Reading a nanobody interface with an AlpA family phage regulatory protein

The target, an AlpA family phage regulatory protein from Enterobacterales: MNNNISETYGLLPKTGFVRQRTLMPCLPFSHATLWRRVSAGTFPKPVKISAKITAWRAEDIRDWMNEQNSFYLN

The starting binder, a 118-residue nanobody: QVQLVETGGGLVQAGGSLRLSCATSGFVSYNDVPGWYRQAPGKERELVASIYGSRRTNYADSVKGRFTISRDNAKNTISLEMNSLKPDDTAVYYCNIRDRRDPNDNNWGQGTQVTVSS

Here is the predicted structure of the unmutated complex.
């Protein structure tokens, strides 16, 4: 069994859309914090794919992650 | 729709500095691309500076090294620091917020006049 962080990193696709359920395991905060950050403009907002389907672009999430990693690594 | 109010324009001598501010009335998402545009008399409106995310900036060649854009989401403010001003920088400066995913989804302020005398 591999329990390291690299297993979690591989769950987010490089392209396409992810719904909240798939997104949350990839993030270091709760769903309450997710929506607070969306509202504050500090996390990507989702797109409405259809009337009943709201999802994030995987590229937007990865873009946000890259900016956060650059910030923290300094 | 988010309302945009520009301040900080005025008359300045060549070589001088100004700081423009754009107050936003509400939420600006992470995906939005705030920017400053300018329009001189008889010319088309042109991009001056834009910022995506916290630090991914784009500048017109004519202002690189002299102008700096920044955003402060906590204060709902988009700023343009303008240094080493030249008479060619004379224009009405407009704050804008663009949706990165829809270039026609734009929101504009009323503009603020910047006049650089020699």

Residues are numbered sequentially along each chain, not by an antibody scheme. The site on the target joins a stretch from Ser39 to Lys45, mostly loop, with a helical face bearing Asp60, Asp63, Trp64 and Glu67. Nothing here has been made or tested, and all structures and binding effects are computed. Every change is made in the binder, and each variant is compared with the current lead, initially the starting design.

Binder Asn31 in CDR1 rests on target Pro44 and hydrogen-bonds to Asp60 and the Lys45 backbone, while Ser54 in CDR2 hydrogen-bonds to target Glu67. What would you expect from Asn31Phe with Ser54Tyr? A decline in predicted binding. No reliable pose emerges, but bulky rings plausibly fit poorly where small polar groups made bonds.

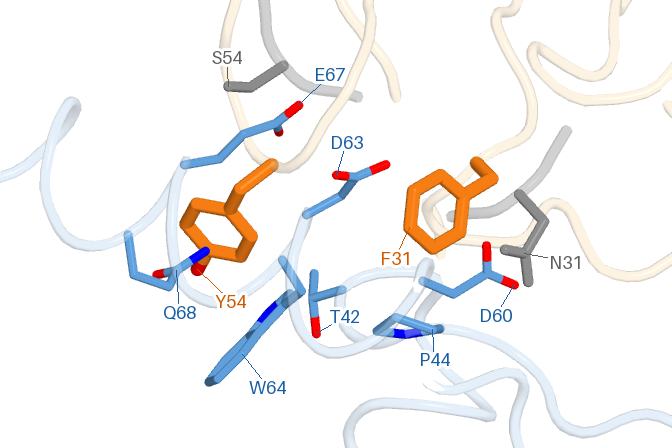
Asn31Phe and Ser54Tyr near target Pro44, Asp60 and Glu67, with old side chains gray, new ones orange and target residues blue. These views use one predicted model apiece and draw its polar contacts as dashes; the text follows the consensus of the predictions, so the two can differ.

Binder Phe27 in CDR1 lies against target Val38 through Gly41. How would Phe27Trp fare together with Ser54Ala, at the serine bonded to target Glu67? Likely worse than the lead. The pose is uncertain, so the larger ring and the missing hydroxyl both remain suspects.

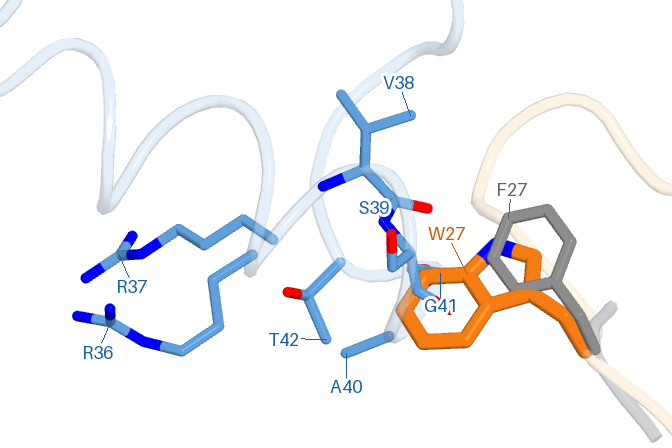
Phe27Trp, overlaid on the earlier pose, beside target Val38 through Gly41.

In CDR2, Tyr52 hydrogen-bonds to target Asp63, and Arg55 to target Glu67 and Ser70. Does a Tyr52Thr, Arg55Gly variant hold on as well? No, it is predicted to hold less well. Its placement is unresolved, though shortening both residues could put the helix out of reach.

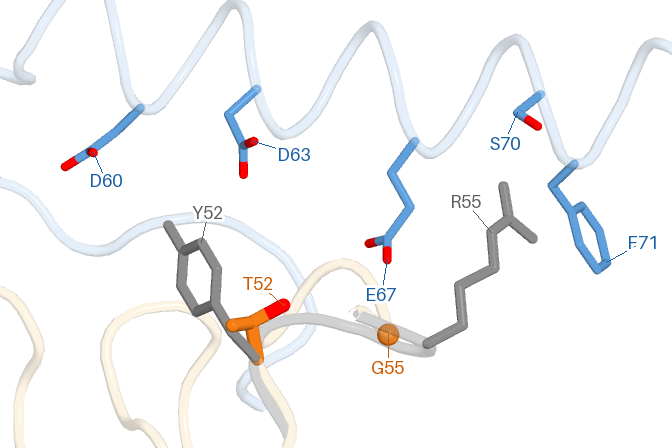
Tyr52Thr and Arg55Gly, overlaid on the earlier pose, near target Asp63, Glu67 and Ser70.

Phe27 covers the target around Ala40, and Asn31 bonds to target Lys45 and Asp60. Does Phe27Trp with Asn31Ala weaken binding? Yes, according to the prediction, which yields no dependable pose. Alanine cannot make the amide's bonds, but the tryptophan may share the blame.

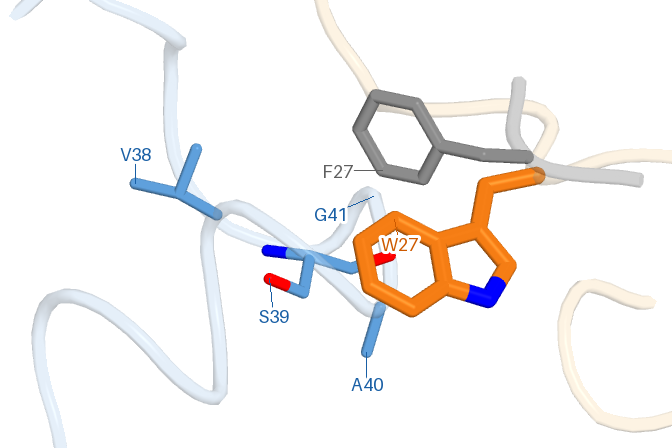
Phe27Trp, overlaid on the earlier pose, against target Val38 through Gly41.

Binder Val28 only grazes target Gly41, and Gly53 only grazes target Glu67. What would you anticipate from Val28Ala with Gly53Asn? Weaker predicted binding. The pose is unsettled, and such faint contacts do not explain the loss.

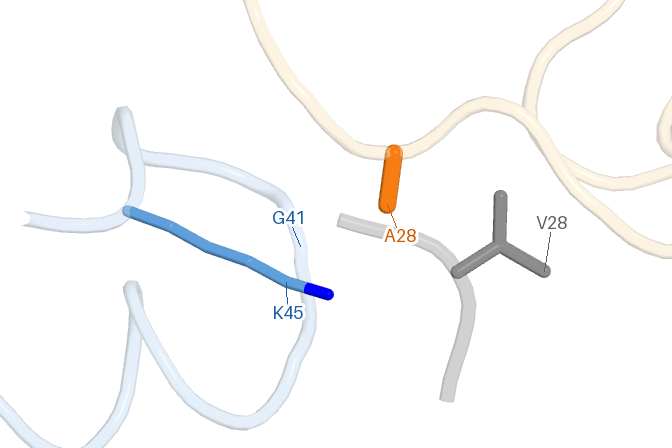
Val28Ala near target Gly41 and Lys45.

In CDR3, Arg100 forms a salt bridge with target Asp60, while Arg101 hardly reaches target Arg57 and Asp60. How would Arg100Lys with Arg101His compare? Likely better, and this variant becomes the current lead. Lys100 bridges both Asp60 and Asp63, while His101 packs against Arg57 and Asp60 and hydrogen-bonds to the latter. Binder Arg56 trades its Asp63 salt bridge for packing and a bond to that residue's backbone. The pair may serve the acidic patch better while placing less positive charge beside target Arg57.

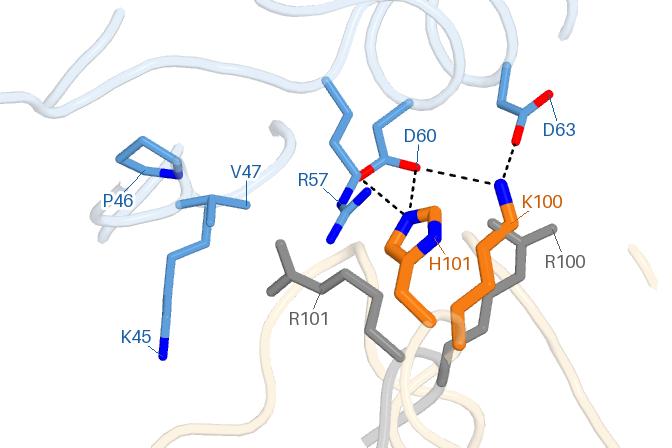
Arg100Lys and Arg101His near target Arg57, Asp60 and Asp63.

Binder Tyr30 in CDR1 lies on target Thr42, Phe43, Pro44, Trp64 and Glu67, hydrogen-bonding to the last, and Val28 skims target Gly41. Does a Val28Ile, Tyr30Trp variant hold on as well? Yes, it is predicted to hold far better, and it takes over as lead. Trp30 lacks the hydrogen bond but extends its packing to target Gly41 and Asp63, and binder Asp32 gains a salt bridge to target Lys45. Ile28 still makes little contact, so the broader ring on a largely nonpolar patch is the likelier cause, though it is not tested alone.

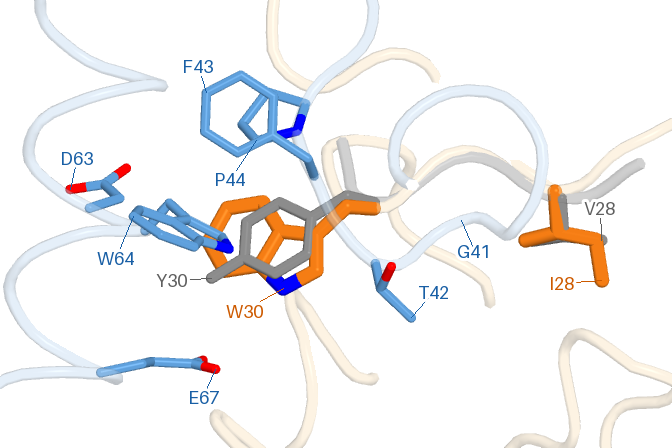
Val28Ile and Tyr30Trp at target Gly41 through Pro44, Trp64 and Glu67.

Binder Arg55 bonds to target Ser70 and the Glu67 backbone. Arg56 contacts target Asp63 and now forms a salt bridge with Glu67. Does Arg55Lys with Arg56Leu weaken binding? Yes, in the model it does. Lys55 keeps similar contacts, but Leu56 only brushes Glu67, suggesting that a nonpolar side chain serves this acidic surface poorly.

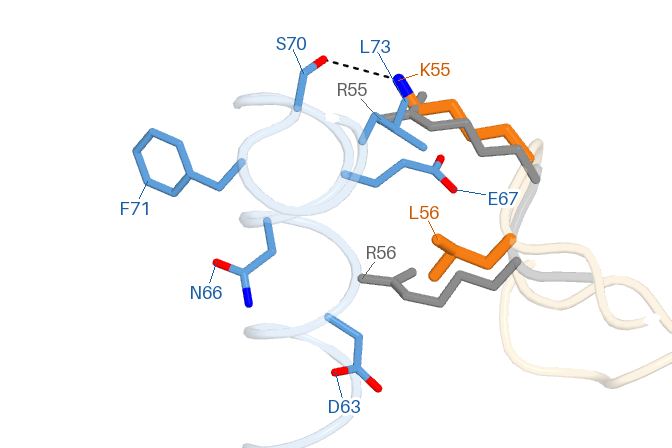
Arg55Lys and Arg56Leu near target Asp63, Glu67 and Ser70.

What would you expect if the same two arginines, both on target Glu67, underwent Arg55Gly and Arg56Lys? A large predicted decline, with no trustworthy pose. Lysine preserves the charge at 56, so losing the side chain at 55 may matter more.

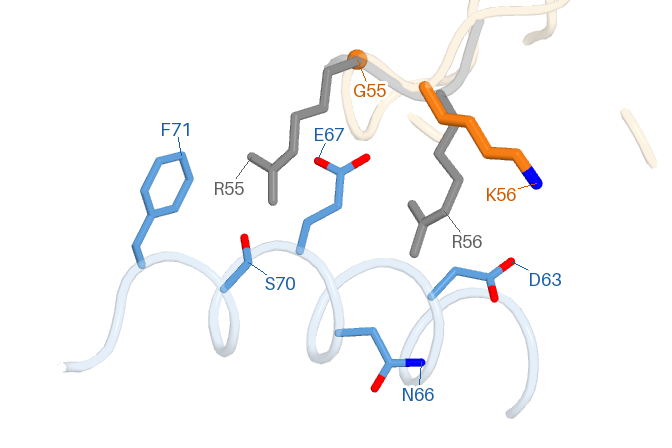
Arg55Gly and Arg56Lys, overlaid on the earlier pose, near target Asp63, Glu67 and Ser70.

Trp30 spans the target's loop and helix, and Ser54 bonds to target Glu67 through both backbone and side chain. How would Trp30Tyr with Ser54Gly fare? Likely far worse. Tyr30 bonds to Glu67 but covers less surface, Gly54 retains only the backbone bond, and binder Asp32 loses its bridge to target Lys45. This fits a preference for tryptophan, although the lost hydroxyl may contribute.

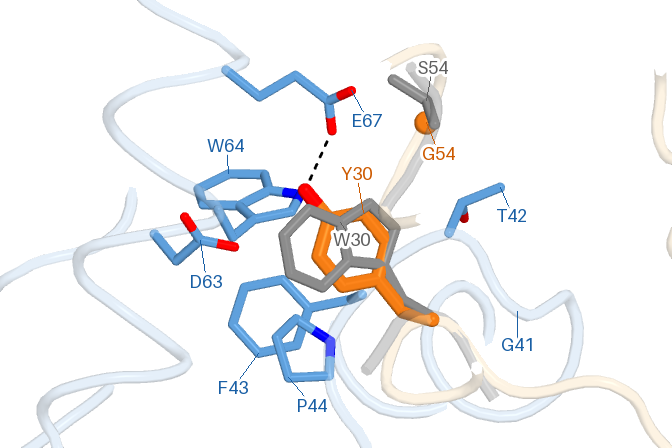
Trp30Tyr and Ser54Gly near target Phe43, Pro44, Trp64 and Glu67.

Phe27 rests on target Ser39 through Gly41, and Arg56 engages target Asp63 and Glu67. Does a Phe27Val, Arg56Gln variant hold on as well? Yes, it is predicted to hold better, and it is the new lead. Val27 makes only glancing contact, while Gln56 hydrogen-bonds to Glu67, as Trp30 now does too. Apparently neither a ring at 27 nor a charge at 56 is essential, though which change helps is unclear.

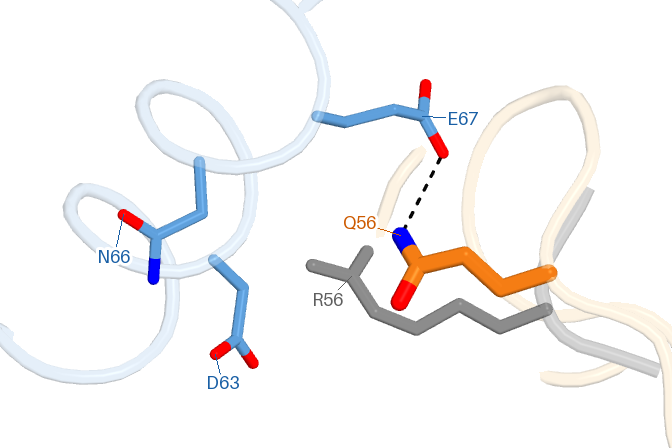
Arg56Gln near target Asp63, Asn66 and Glu67.

In CDR1, Ile28 skims target Gly41 and Asp32 pairs with target Lys45. Does Ile28Phe with Asp32Arg weaken binding? Yes, sharply, in the prediction. No pose is convincing, but an arginine facing Lys45 would be expected to turn attraction into repulsion.

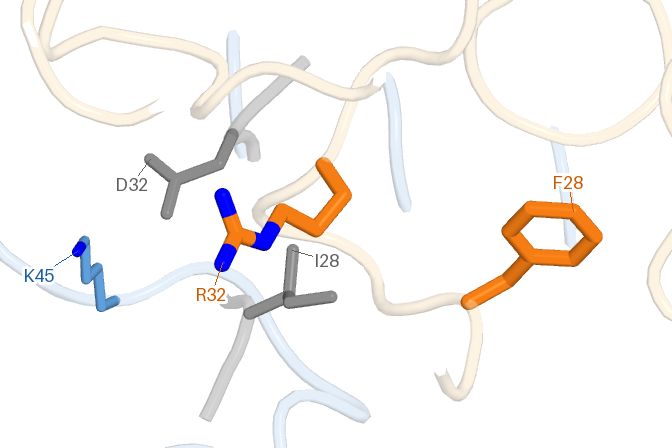
Ile28Phe and Asp32Arg with target Lys45.

Binder Ser29 leans on target Lys45, and Asn31 bonds to that residue's backbone and to target Asp60. What would you anticipate from Ser29Thr with Asn31Glu? Much weaker predicted binding. The arrangement is uncertain, though a longer, acidic side chain could be repelled by Asp60.

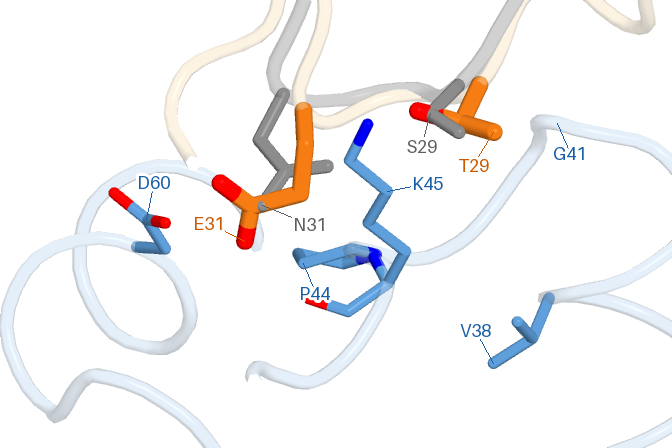
Ser29Thr and Asn31Glu, overlaid on the earlier pose, near target Pro44, Lys45 and Asp60.

With Ser29 against target Lys45 and Tyr52 both packed on and bonded to target Asp63, how would Ser29Glu with Tyr52His fare? Likely far worse. Glu29 forms no salt bridge with Lys45, and His52 keeps the bond but loses the packing. Binder Asn31 also lets go of target Pro44 and the Lys45 backbone, suggesting that CDR1 sits less snugly.

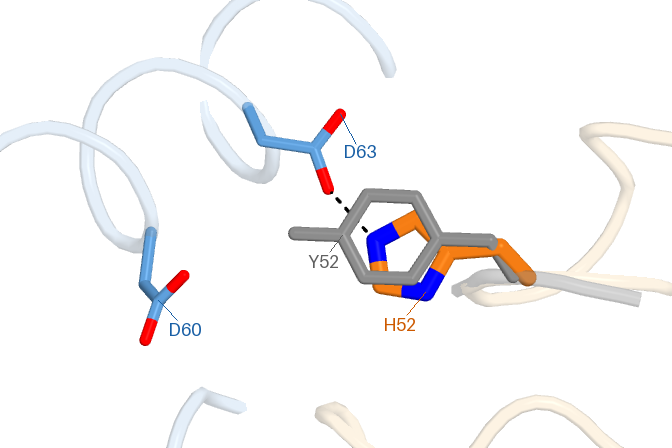
Tyr52His near target Asp60 and Asp63.

Asp32 pairs with target Lys45, and Ser54 bonds twice to target Glu67. Does an Asp32Glu, Ser54Arg variant hold on as well? No, it is predicted to hold far less well. Glu32 preserves the salt bridge, but Arg54 keeps only the backbone bond and forms no bridge to Glu67. A short hydroxyl seems to suit this spot better than a long positive side chain.

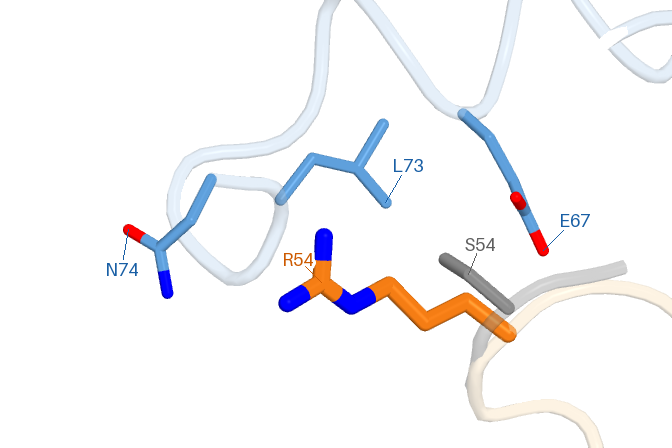
Ser54Arg near target Glu67, Leu73 and Asn74.

Trp30 covers target Thr42 through Pro44 and reaches Trp64, while His101 sits on target Arg57 and Asp60. Does Trp30Val with His101Gln weaken binding? Yes, the predicted loss is large. The binder shifts, Val30 touches only the target's loop, and Gln101 moves to target Val47. Binder Arg55 and Gln56 lose contacts with target Glu67, so the two replaced rings may help hold the binder against the helix.

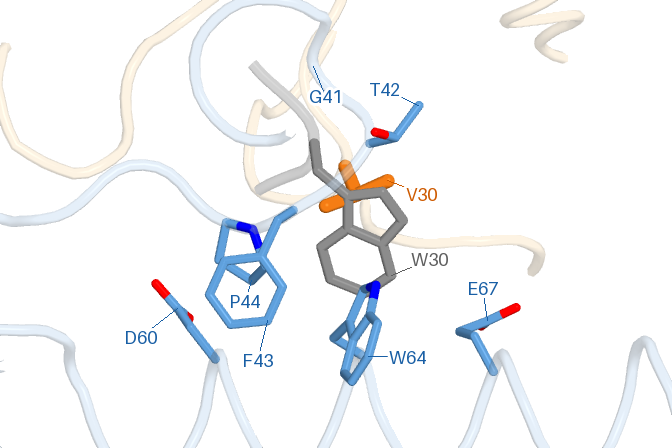
Trp30Val near target Phe43, Pro44 and Trp64.

Ser29 touches target Lys45, and Asn31 links the Lys45 backbone to target Asp60. What would you expect from Ser29Gly with Asn31Asp? A steep predicted decline. Gly29 makes little contact. Asp31 gains a salt bridge to Lys45 but loses the bond to Asp60 and puts a negative charge beside it, a cost that probably outweighs the gain.

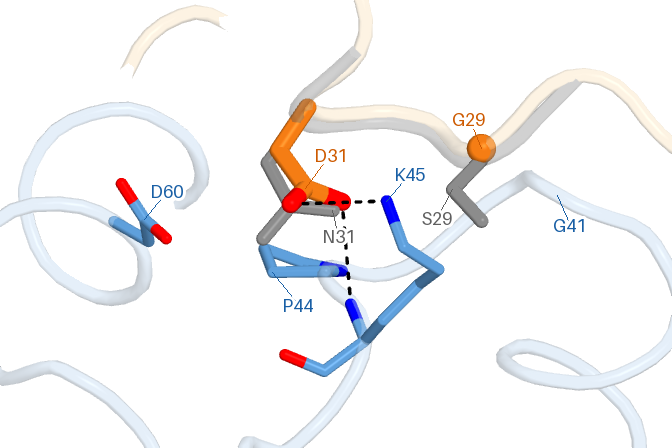
Ser29Gly and Asn31Asp near target Pro44, Lys45 and Asp60.

Val27 grazes target Ser39 through Gly41, while Trp30 packs across the site and bonds to target Glu67. How would Val27Gln with Trp30Phe fare? Likely far worse. Gln27 bonds to the target's Ala40 backbone, and Phe30 keeps much of the packing and bonds backbone to backbone with Gly41. However, it loses Asp63 and the Glu67 bond, suggesting that the indole's size and NH group both matter.

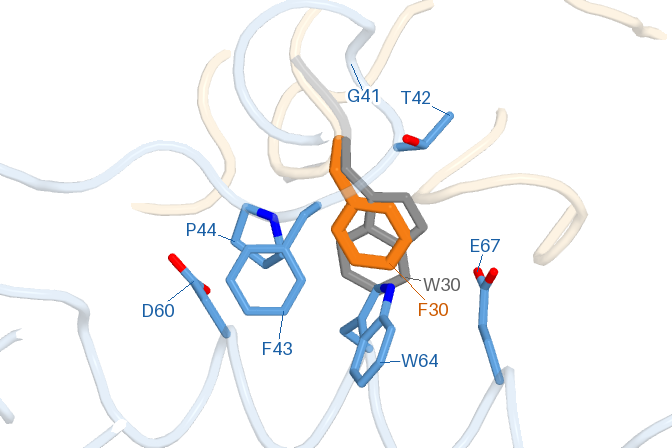
Trp30Phe near target Phe43, Pro44, Trp64 and Glu67.

The best design carries Phe27Val, Val28Ile, Tyr30Trp, Arg56Gln, Arg100Lys and Arg101His. It has a confidently modelled interface and is predicted to bind far better than the start.

Its sequence: QVQLVETGGGLVQAGGSLRLSCATSGVISWNDVPGWYRQAPGKERELVASIYGSRQTNYADSVKGRFTISRDNAKNTISLEMNSLKPDDTAVYYCNIRDKHDPNDNNWGQGTQVTVSS

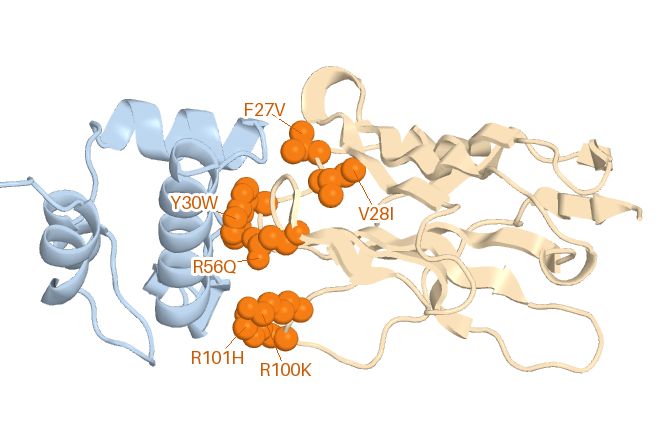
The final complex, with the target pale blue, the binder pale orange and the changed side chains as orange spheres.

Because changes come in pairs, preferences at single positions are inferences. The predictions favor tryptophan at binder position 30, spanning target Thr42 through Pro44 and Trp64. Around it they favor serine at 29, a neutral asparagine at 31 between target Lys45 and Asp60, and an acid at 32 facing Lys45. Along the acidic helix they favor Tyr52 on target Asp63, a small hydroxyl at 54 and long polar side chains at 55 and 56 for target Glu67, and Lys100 with His101 around target Asp60. Position 27 can be small. They argue against smaller residues at 30, acids at 31, a positive charge at 32, replacing Ser54, glycine at 55 and leucine at 56.